Interviewer: A lysine juts from a helix of our target, a thioredoxin-like fold domain-containing protein from Alphaproteobacteria, and meets both charged and nonpolar side chains of a nanobody binder.

The target sequence is MGNFLKSASLSIILLFSVATSQAAELLMFEHVGCVVCKKFKAEMLPKYLTSKYAKEMPIRSIVAGDDAAYEGITLKSYPFYYSPTFILVEDNKELVRIRGFGGEELFWQQIANIYANHKHKFKS

The starting nanobody, numbered sequentially rather than by an antibody scheme, is EVQLVESGGGLVQAGGSLRLSCAASGSISSIDIMGWYRQAPGKQRVVVASIFSDGTAEYSNSVKGRFTISRDNAKNTVYLQMNSLKPEDTAVYYCWLFLRNRPFYWGQGTQVTVSS

Structure prediction before any mutation:
């Protein structure tokens, strides 16, 4: 009965965490319970994450009250007047912001604009 | 750091079922969104399904009605139940996470092959 030496192939699961050290980040500032923020996360965020923009402008969210999440970042003004507010940061300084989420078509136009104007900073 | 361990892929005949799972471990506070992407040969990686911590789920049109995403918040694990599989579902399936205040994370993927 059976060759004991028939071993199942051991799948090598390569685990990695991507801790980006890129200078640019797209910060999504939001309030708890923000309906528009949930709509963005449901409809837009998964598409953004697979786009070329997410590699050069990685996105993370910051909820109002969590001031430590953006400590050391110089913003031009208070980021929570509109929820969501998206702020492109490079070298810990705000470059530009998008106030609100007006739908997928508009968001892509805004992101493409930001990318075109700042893409020379994303090439590392 | 965060680690993702995917399992459940394999070869299955059309009309069959598979269940994928992905467990997240490491320095995890709370996970906002968990989900799945897939990349078919020669094609771009596309969204399959995502699920919020409150259980709200979203599906691409191509899998709606056939696939079910679920999550176990206590285990930081996301599942994808894939029923009525078709050859066009053949792809590498990637688990991903979205955490507050952190970049998104994704796994190495698990192969799903649906033979006709």
């Amino acid at each position: 009965m059976g060759n004991f030496l028939k071993s199942a192939s051991l799948s090598i699961i390569l685990l990695f965490s991507v801790a980006t050290s890129q200078a640019a980040e797209l910060l999504m500032f939001e309030h708890v319970g923000c309906v528009v923020c949930k709509k963005f996360k449901a409809e837009m965020l998964p598409k953004y994450l697979t786009s070329k923009y997410a590699k050069e402008m990685p996105i993370r969210s910051i909820v109002a009250g969590d001031d430590a999440a953006y400590e050391g970042i110089t913003l031009k003004s208070y980021p929570f007047y509109y929820s969501p507010t998206f702020i492109l940061v490079e070298d810990n300084k705000e470059l530009v912001r998008i106030r609100g989420f007006g739908g997928e078509e508009l968001f892509w136009q805004q992101i493409a604009n930001i990318y075109a104007n700042h893409k020379h900073k994303f090439k590392s | 750091e965060v680690q993702l361990v995917e399992s459940g892929g394999g070869l299955v005949q059309a009309g069959g079922s598979l269940r994928l799972s992905c467990a997240a471990s490491g320095s995890i506070s709370s996970i906002d969104i968990m989900g799945w992407y897939r990349q078919a040969p020669g094609k771009q990686r596309v969204v399959v399904a995502s699920i919020f911590s409150d259980g709200t789920a979203e599906y691409s049109n191509s899998v709606k009605g056939r696939f079910t995403i679920s999550r176990d918040n206590a285990k930081n694990t996301v599942y994808l139940q894939m029923n009525s599989l078709k050859p066009e579902d053949t792809a590498v399936y990637y688990c991903w996470l979205f955490l507050r205040n952190r970049p998104f994370y994704w796994g190495q993927g698990t192969q799903v092959t649906v033979s006709s």

Designer: That lysine is target K41. Every structure and binding outcome we discuss comes from computation, not experiment. Each design alters the best one so far, the parent.

Interviewer: Take D32E+F52R+R102Q. Binder D32 forms a salt bridge with target K41, F52 rests against target K38, K41 and A42, and R102 grazes target I59 and R60.

Designer: It is a poorer predicted binder, with no reliable placement. An arginine beside two target lysines may be repelled, though any of the changes could be responsible.

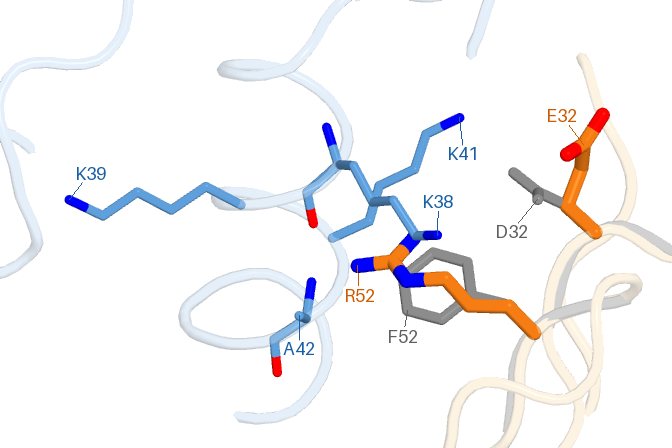
F52R and D32E near target K38, K41 and A42, with old side chains gray, new ones orange and target residues blue. Each close-up shows one of several predicted models, with close polar atoms joined by dashes; the text goes by what most predictions agree on, which may be fewer bonds.

Interviewer: What about R100K+R102Y+Y105P in CDR3? R100 lies against target V63, R102 skims the target, and Y105 makes no lasting contact.

Designer: That is a predicted loss, and the binding mode is uncertain. Proline might distort the base of the loop, but its effect isn't isolated.

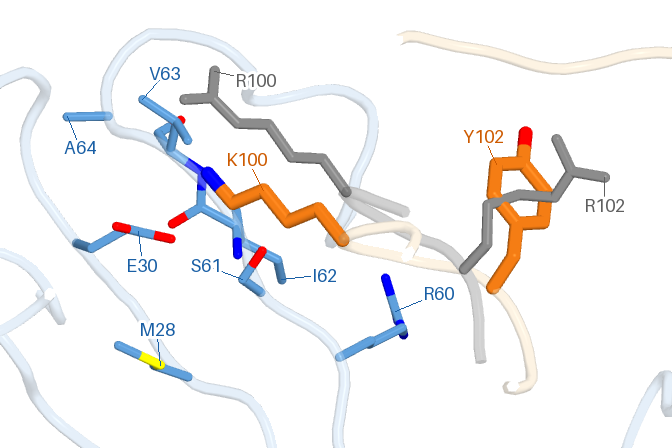
R100K and R102Y on the parent's pose, near target E30, R60 and V63.

Interviewer: And F98W+L99I+N101G? F98 contacts target L45, I59, R60 and S61, while L99 has no steady partner. N101 hydrogen-bonds to target D66 and the S61 backbone, and touches A69.

Designer: Together they are expected to enhance affinity, so this becomes the parent. The binder shifts, with W98 against target K41, L45, R60 and S61. G101 keeps only the backbone bond, and I99 stays unengaged. A broader ring and a more flexible loop may fit better, but no change earns sole credit.

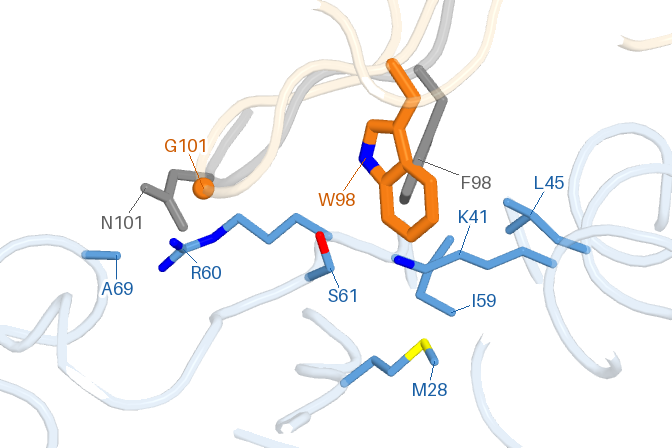
F98W and N101G with target K41, L45, R60, S61 and A69.

Interviewer: In CDR2, how does F52Y+D54F+E58D fare? F52 lies against the target lysines, D54 forms a salt bridge with target K38, and E58 touches target A42.

Designer: It is computed to be strongly unfavorable, and no convincing pose emerges. Removing the charge that pairs with K38 is one plausible cause.

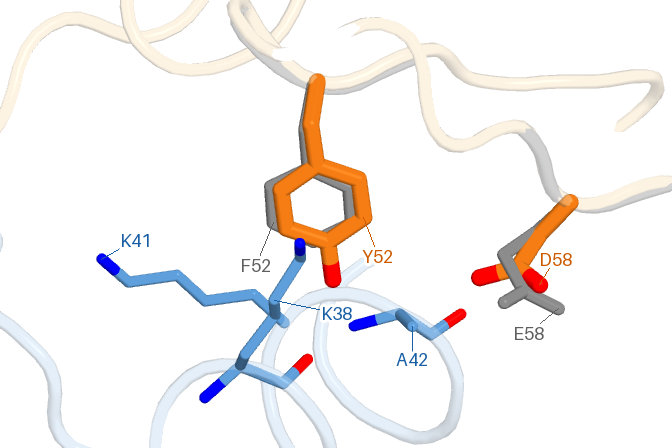
F52Y and E58D on the parent's pose, beside target K38, K41 and A42.

Interviewer: What does R102N do alone? The arginine only brushes target R60.

Designer: It brings a large predicted loss, leaving the binder without a dependable position. So faint a contact doesn't explain that.

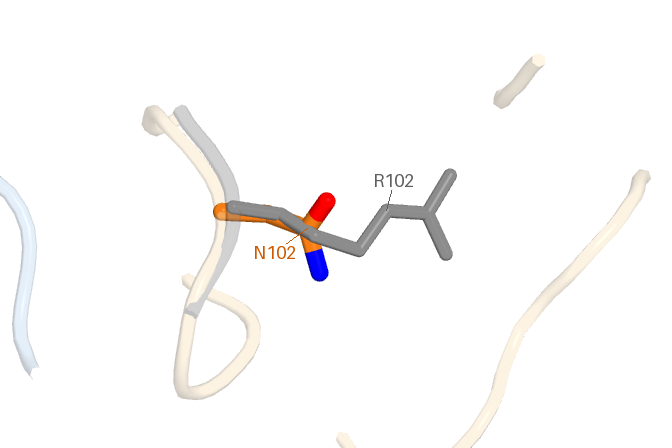
R102N, with no target residue near enough to be drawn.

Interviewer: Consider F52W+T56D+G101Y. F52 and T56 both touch target K38, T56 with a hydrogen bond, and G101 pairs with the backbone of target S61.

Designer: The set is predicted to destabilize the complex greatly, and its contacts can't be trusted. Extra bulk at binder position 52 or 101 could crowd the interface.

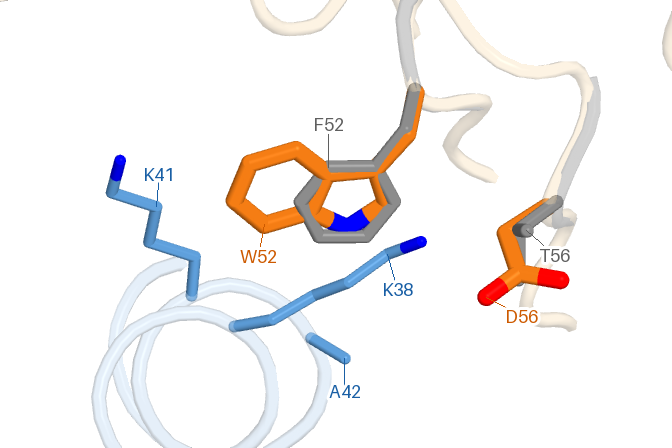
F52W and T56D on the parent's pose, near target K38, K41 and A42.

Interviewer: And I33M in CDR1, where the isoleucine leans on target K41?

Designer: It is expected to reduce affinity. Methionine still reaches K41, and binder D32 moves away from the like charge of target E30, but binder W96 loses target L49. Perhaps the stiffer, branched isoleucine seats the binder better.

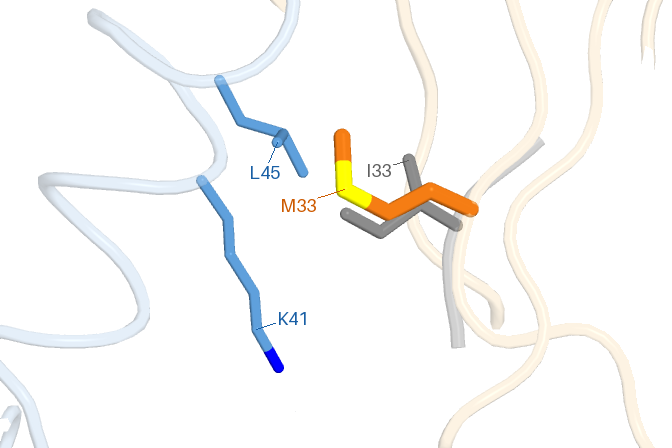
I33M with target K41 and L45.

Interviewer: What happens with E58D+G101T+F104Y? E58 meets target A42, G101 bonds to target S61, and F104 covers target L45, L49 and I59.

Designer: This is a much poorer predicted binder, with no clear pose. A hydroxyl may be unwelcome on that hydrophobic patch, although the other changes could matter as much.

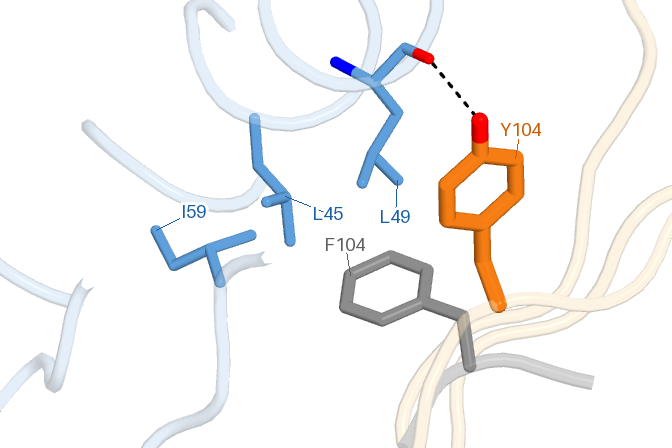
F104Y with target L45, L49 and I59.

Interviewer: How about R100T? The arginine forms a salt bridge with target E30 and touches V63, while sitting near the positive charge of target K41.

Designer: A large predicted gain makes this the new parent. T100 hydrogen-bonds to the backbone of target S61, and the binder repositions. Its I33 and S50 reach target A42 and its W96 reaches target P46, while framework Y37 releases target P46 and T50. A short polar side chain probably suits this strand, and relief of repulsion from K41 may help offset the lost salt bridge.

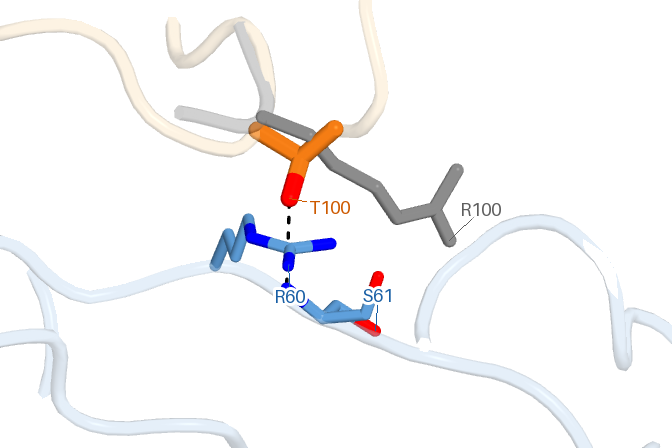
R100T near target R60 and S61, with the old binder laid onto the new pose.

Interviewer: And G101P? In this parent, the glycine's backbone bonds to that of target I59.

Designer: That is expected to reduce affinity sharply, and the placement becomes unreliable. Proline lacks an amide hydrogen and restricts the backbone, either of which could spoil pairing with the strand.

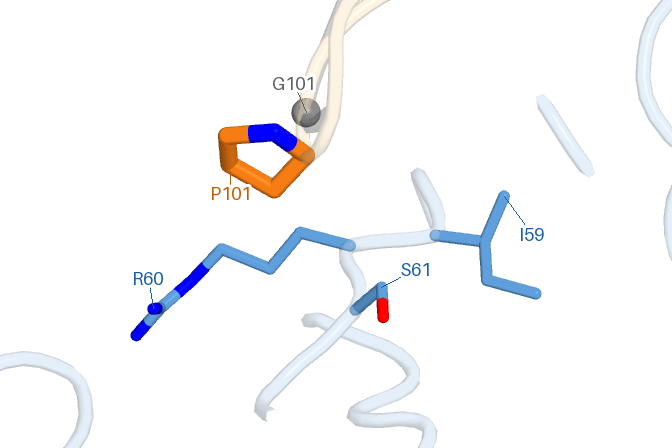
G101P on the parent's pose, beside target I59, R60 and S61.

Interviewer: What of E58F, where the glutamate rests on target A42?

Designer: It is computed to be highly unfavorable, with no credible pose. Alanine is a nonpolar partner, but there may be too little room beside it for a ring.

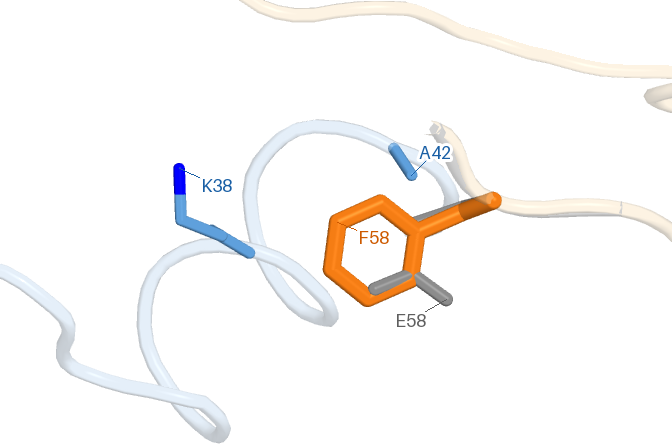
E58F on the parent's pose, near target K38 and A42.

Interviewer: Suppose the design is I33M+T56S+E58F. I33 touches target K41 and A42, T56 target K38, and E58 target A42.

Designer: The predicted loss is large, and the contacts are unresolved. I33M and E58F are each computed to be unfavorable alone, so this says little about serine.

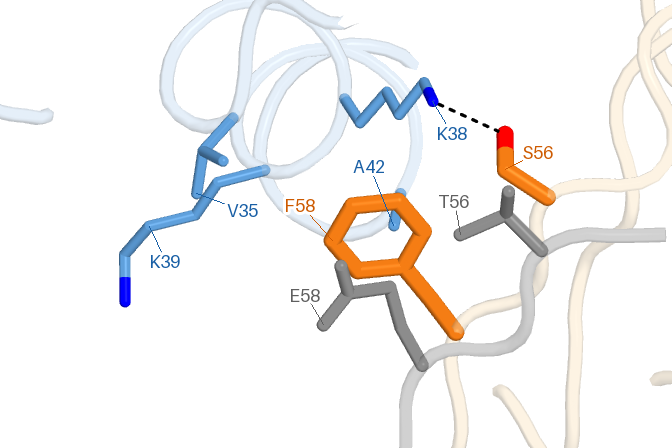
E58F and T56S with target V35, K38, K39 and A42.

Interviewer: How does D32N+I33M+S53T compare? D32 pairs with target K41, I33 lies against that lysine and A42, and S53 has no regular contact.

Designer: It is a far poorer predicted binder and finds no settled position. Asparagine cannot keep the salt bridge, which may add to the cost of methionine.

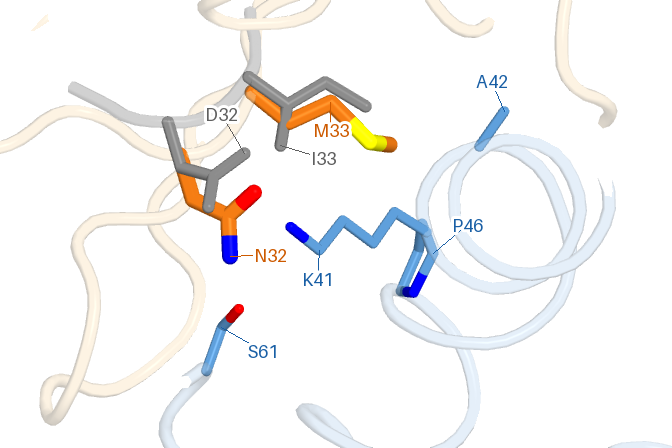
I33M and D32N on the parent's pose, near target K41, A42, P46 and S61.

Interviewer: What about P103G? This CDR3 proline has no steady contact with the target.

Designer: It is predicted to destabilize the complex. Glycine grazes target R60 and the pose moves. Binder Y37, V47 and F52 pick up target T50, K47 and A42 respectively, but binder I33 and S50 lose A42, and W98 loses target L49. Proline may hold the loop in a useful shape.

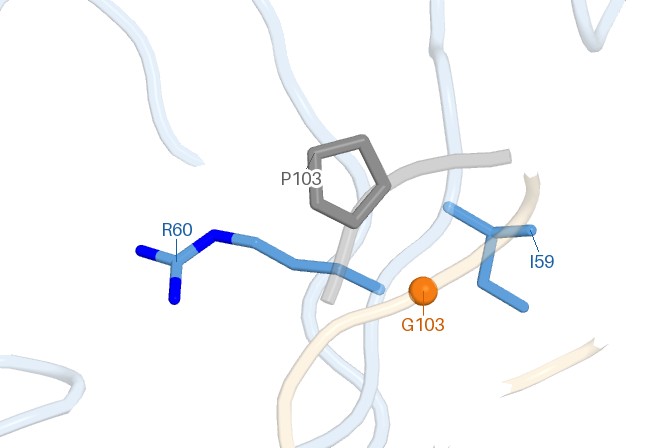
P103G near target I59 and R60, with the old binder laid onto the new pose.

Interviewer: And D54Y+E58D+T100V? D54 pairs with target K38, E58 touches target A42, and T100 bonds to the backbone of target S61.

Designer: Those changes are expected to reduce affinity greatly, and no pose is trustworthy. Valine has threonine's shape without its hydroxyl, and tyrosine lacks aspartate's charge, so lost polar contacts may be to blame.

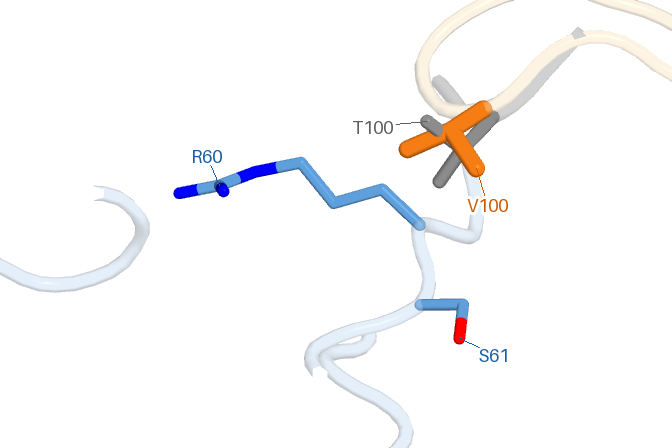
T100V on the parent's pose, beside target R60 and S61.

Interviewer: G101N restores the starting residue, where glycine now bonds to the backbone of target I59. What follows?

Designer: A large predicted loss. N101 bonds to the backbone of target S61 and touches A69, and binder Y37 and F52 regain starting contacts. However, binder T100 loses its bond to S61, and I33 and S50 leave target A42. Glycine seems to permit the strand alignment that T100 needs.

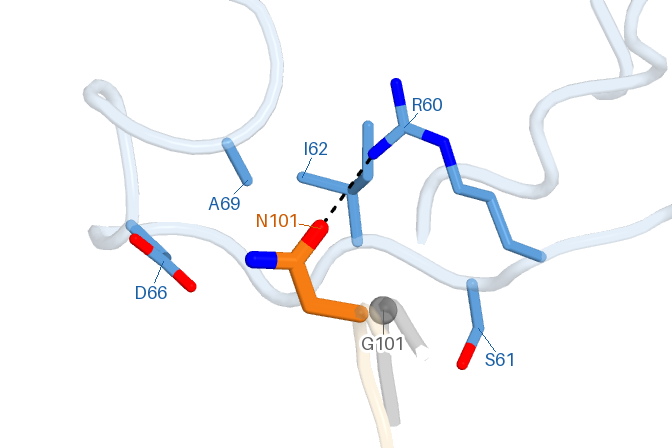
G101N near target S61, D66 and A69, with the old binder laid onto the new pose.

Interviewer: What does T100Q do, given threonine's hydrogen bond to the backbone of target S61?

Designer: It is predicted to destabilize the complex severely, leaving the pose in doubt. Glutamine can form hydrogen bonds too, but is probably too long for this spot.

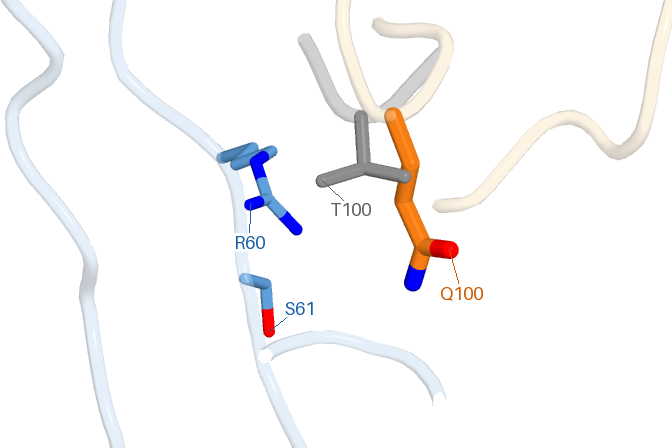
T100Q on the parent's pose, beside target R60 and S61.

Interviewer: Which design comes out best overall?

Designer: The one carrying F98W+L99I+R100T+N101G. It is a far better predicted binder than the start, though confidence in its modelled interface is only moderate.

Its sequence is EVQLVESGGGLVQAGGSLRLSCAASGSISSIDIMGWYRQAPGKQRVVVASIFSDGTAEYSNSVKGRFTISRDNAKNTVYLQMNSLKPEDTAVYYCWLWITGRPFYWGQGTQVTVSS

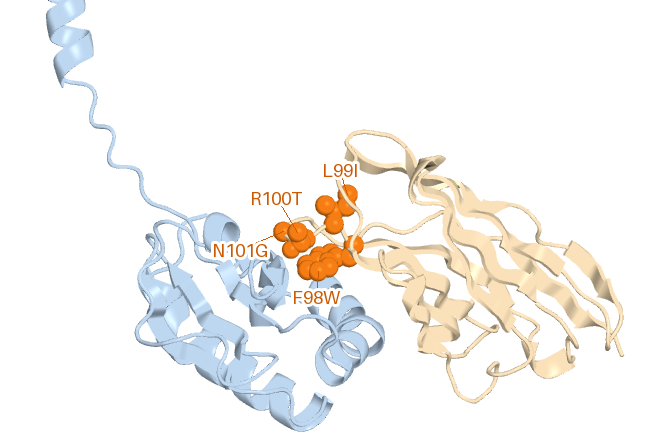
The whole final complex, with the target pale blue, the binder pale orange and side chains that differ from the start as orange spheres.

Interviewer: So what does this target want from a binder?

Designer: At the target's lysines, the predictions favor acidic partners with nonpolar support: binder D32 for K41 and D54 for K38, with I33, F52 and T56 packed alongside. The target's patch around L45, P46 and L49 takes aromatic rings, here binder W96, W98 and F104. Several of these preferences rest on modelled contacts and combined changes only.

Single changes give clearer evidence along the target strand from I59 to S61. There the predictions favor a short hydroxyl-bearing threonine at binder position 100 and glycine at 101, both bonding to the target's backbone. They also favor keeping binder R102 and P103, despite little direct contact. They argue against long side chains at 100, proline or asparagine at 101, methionine at 33 and phenylalanine at 58.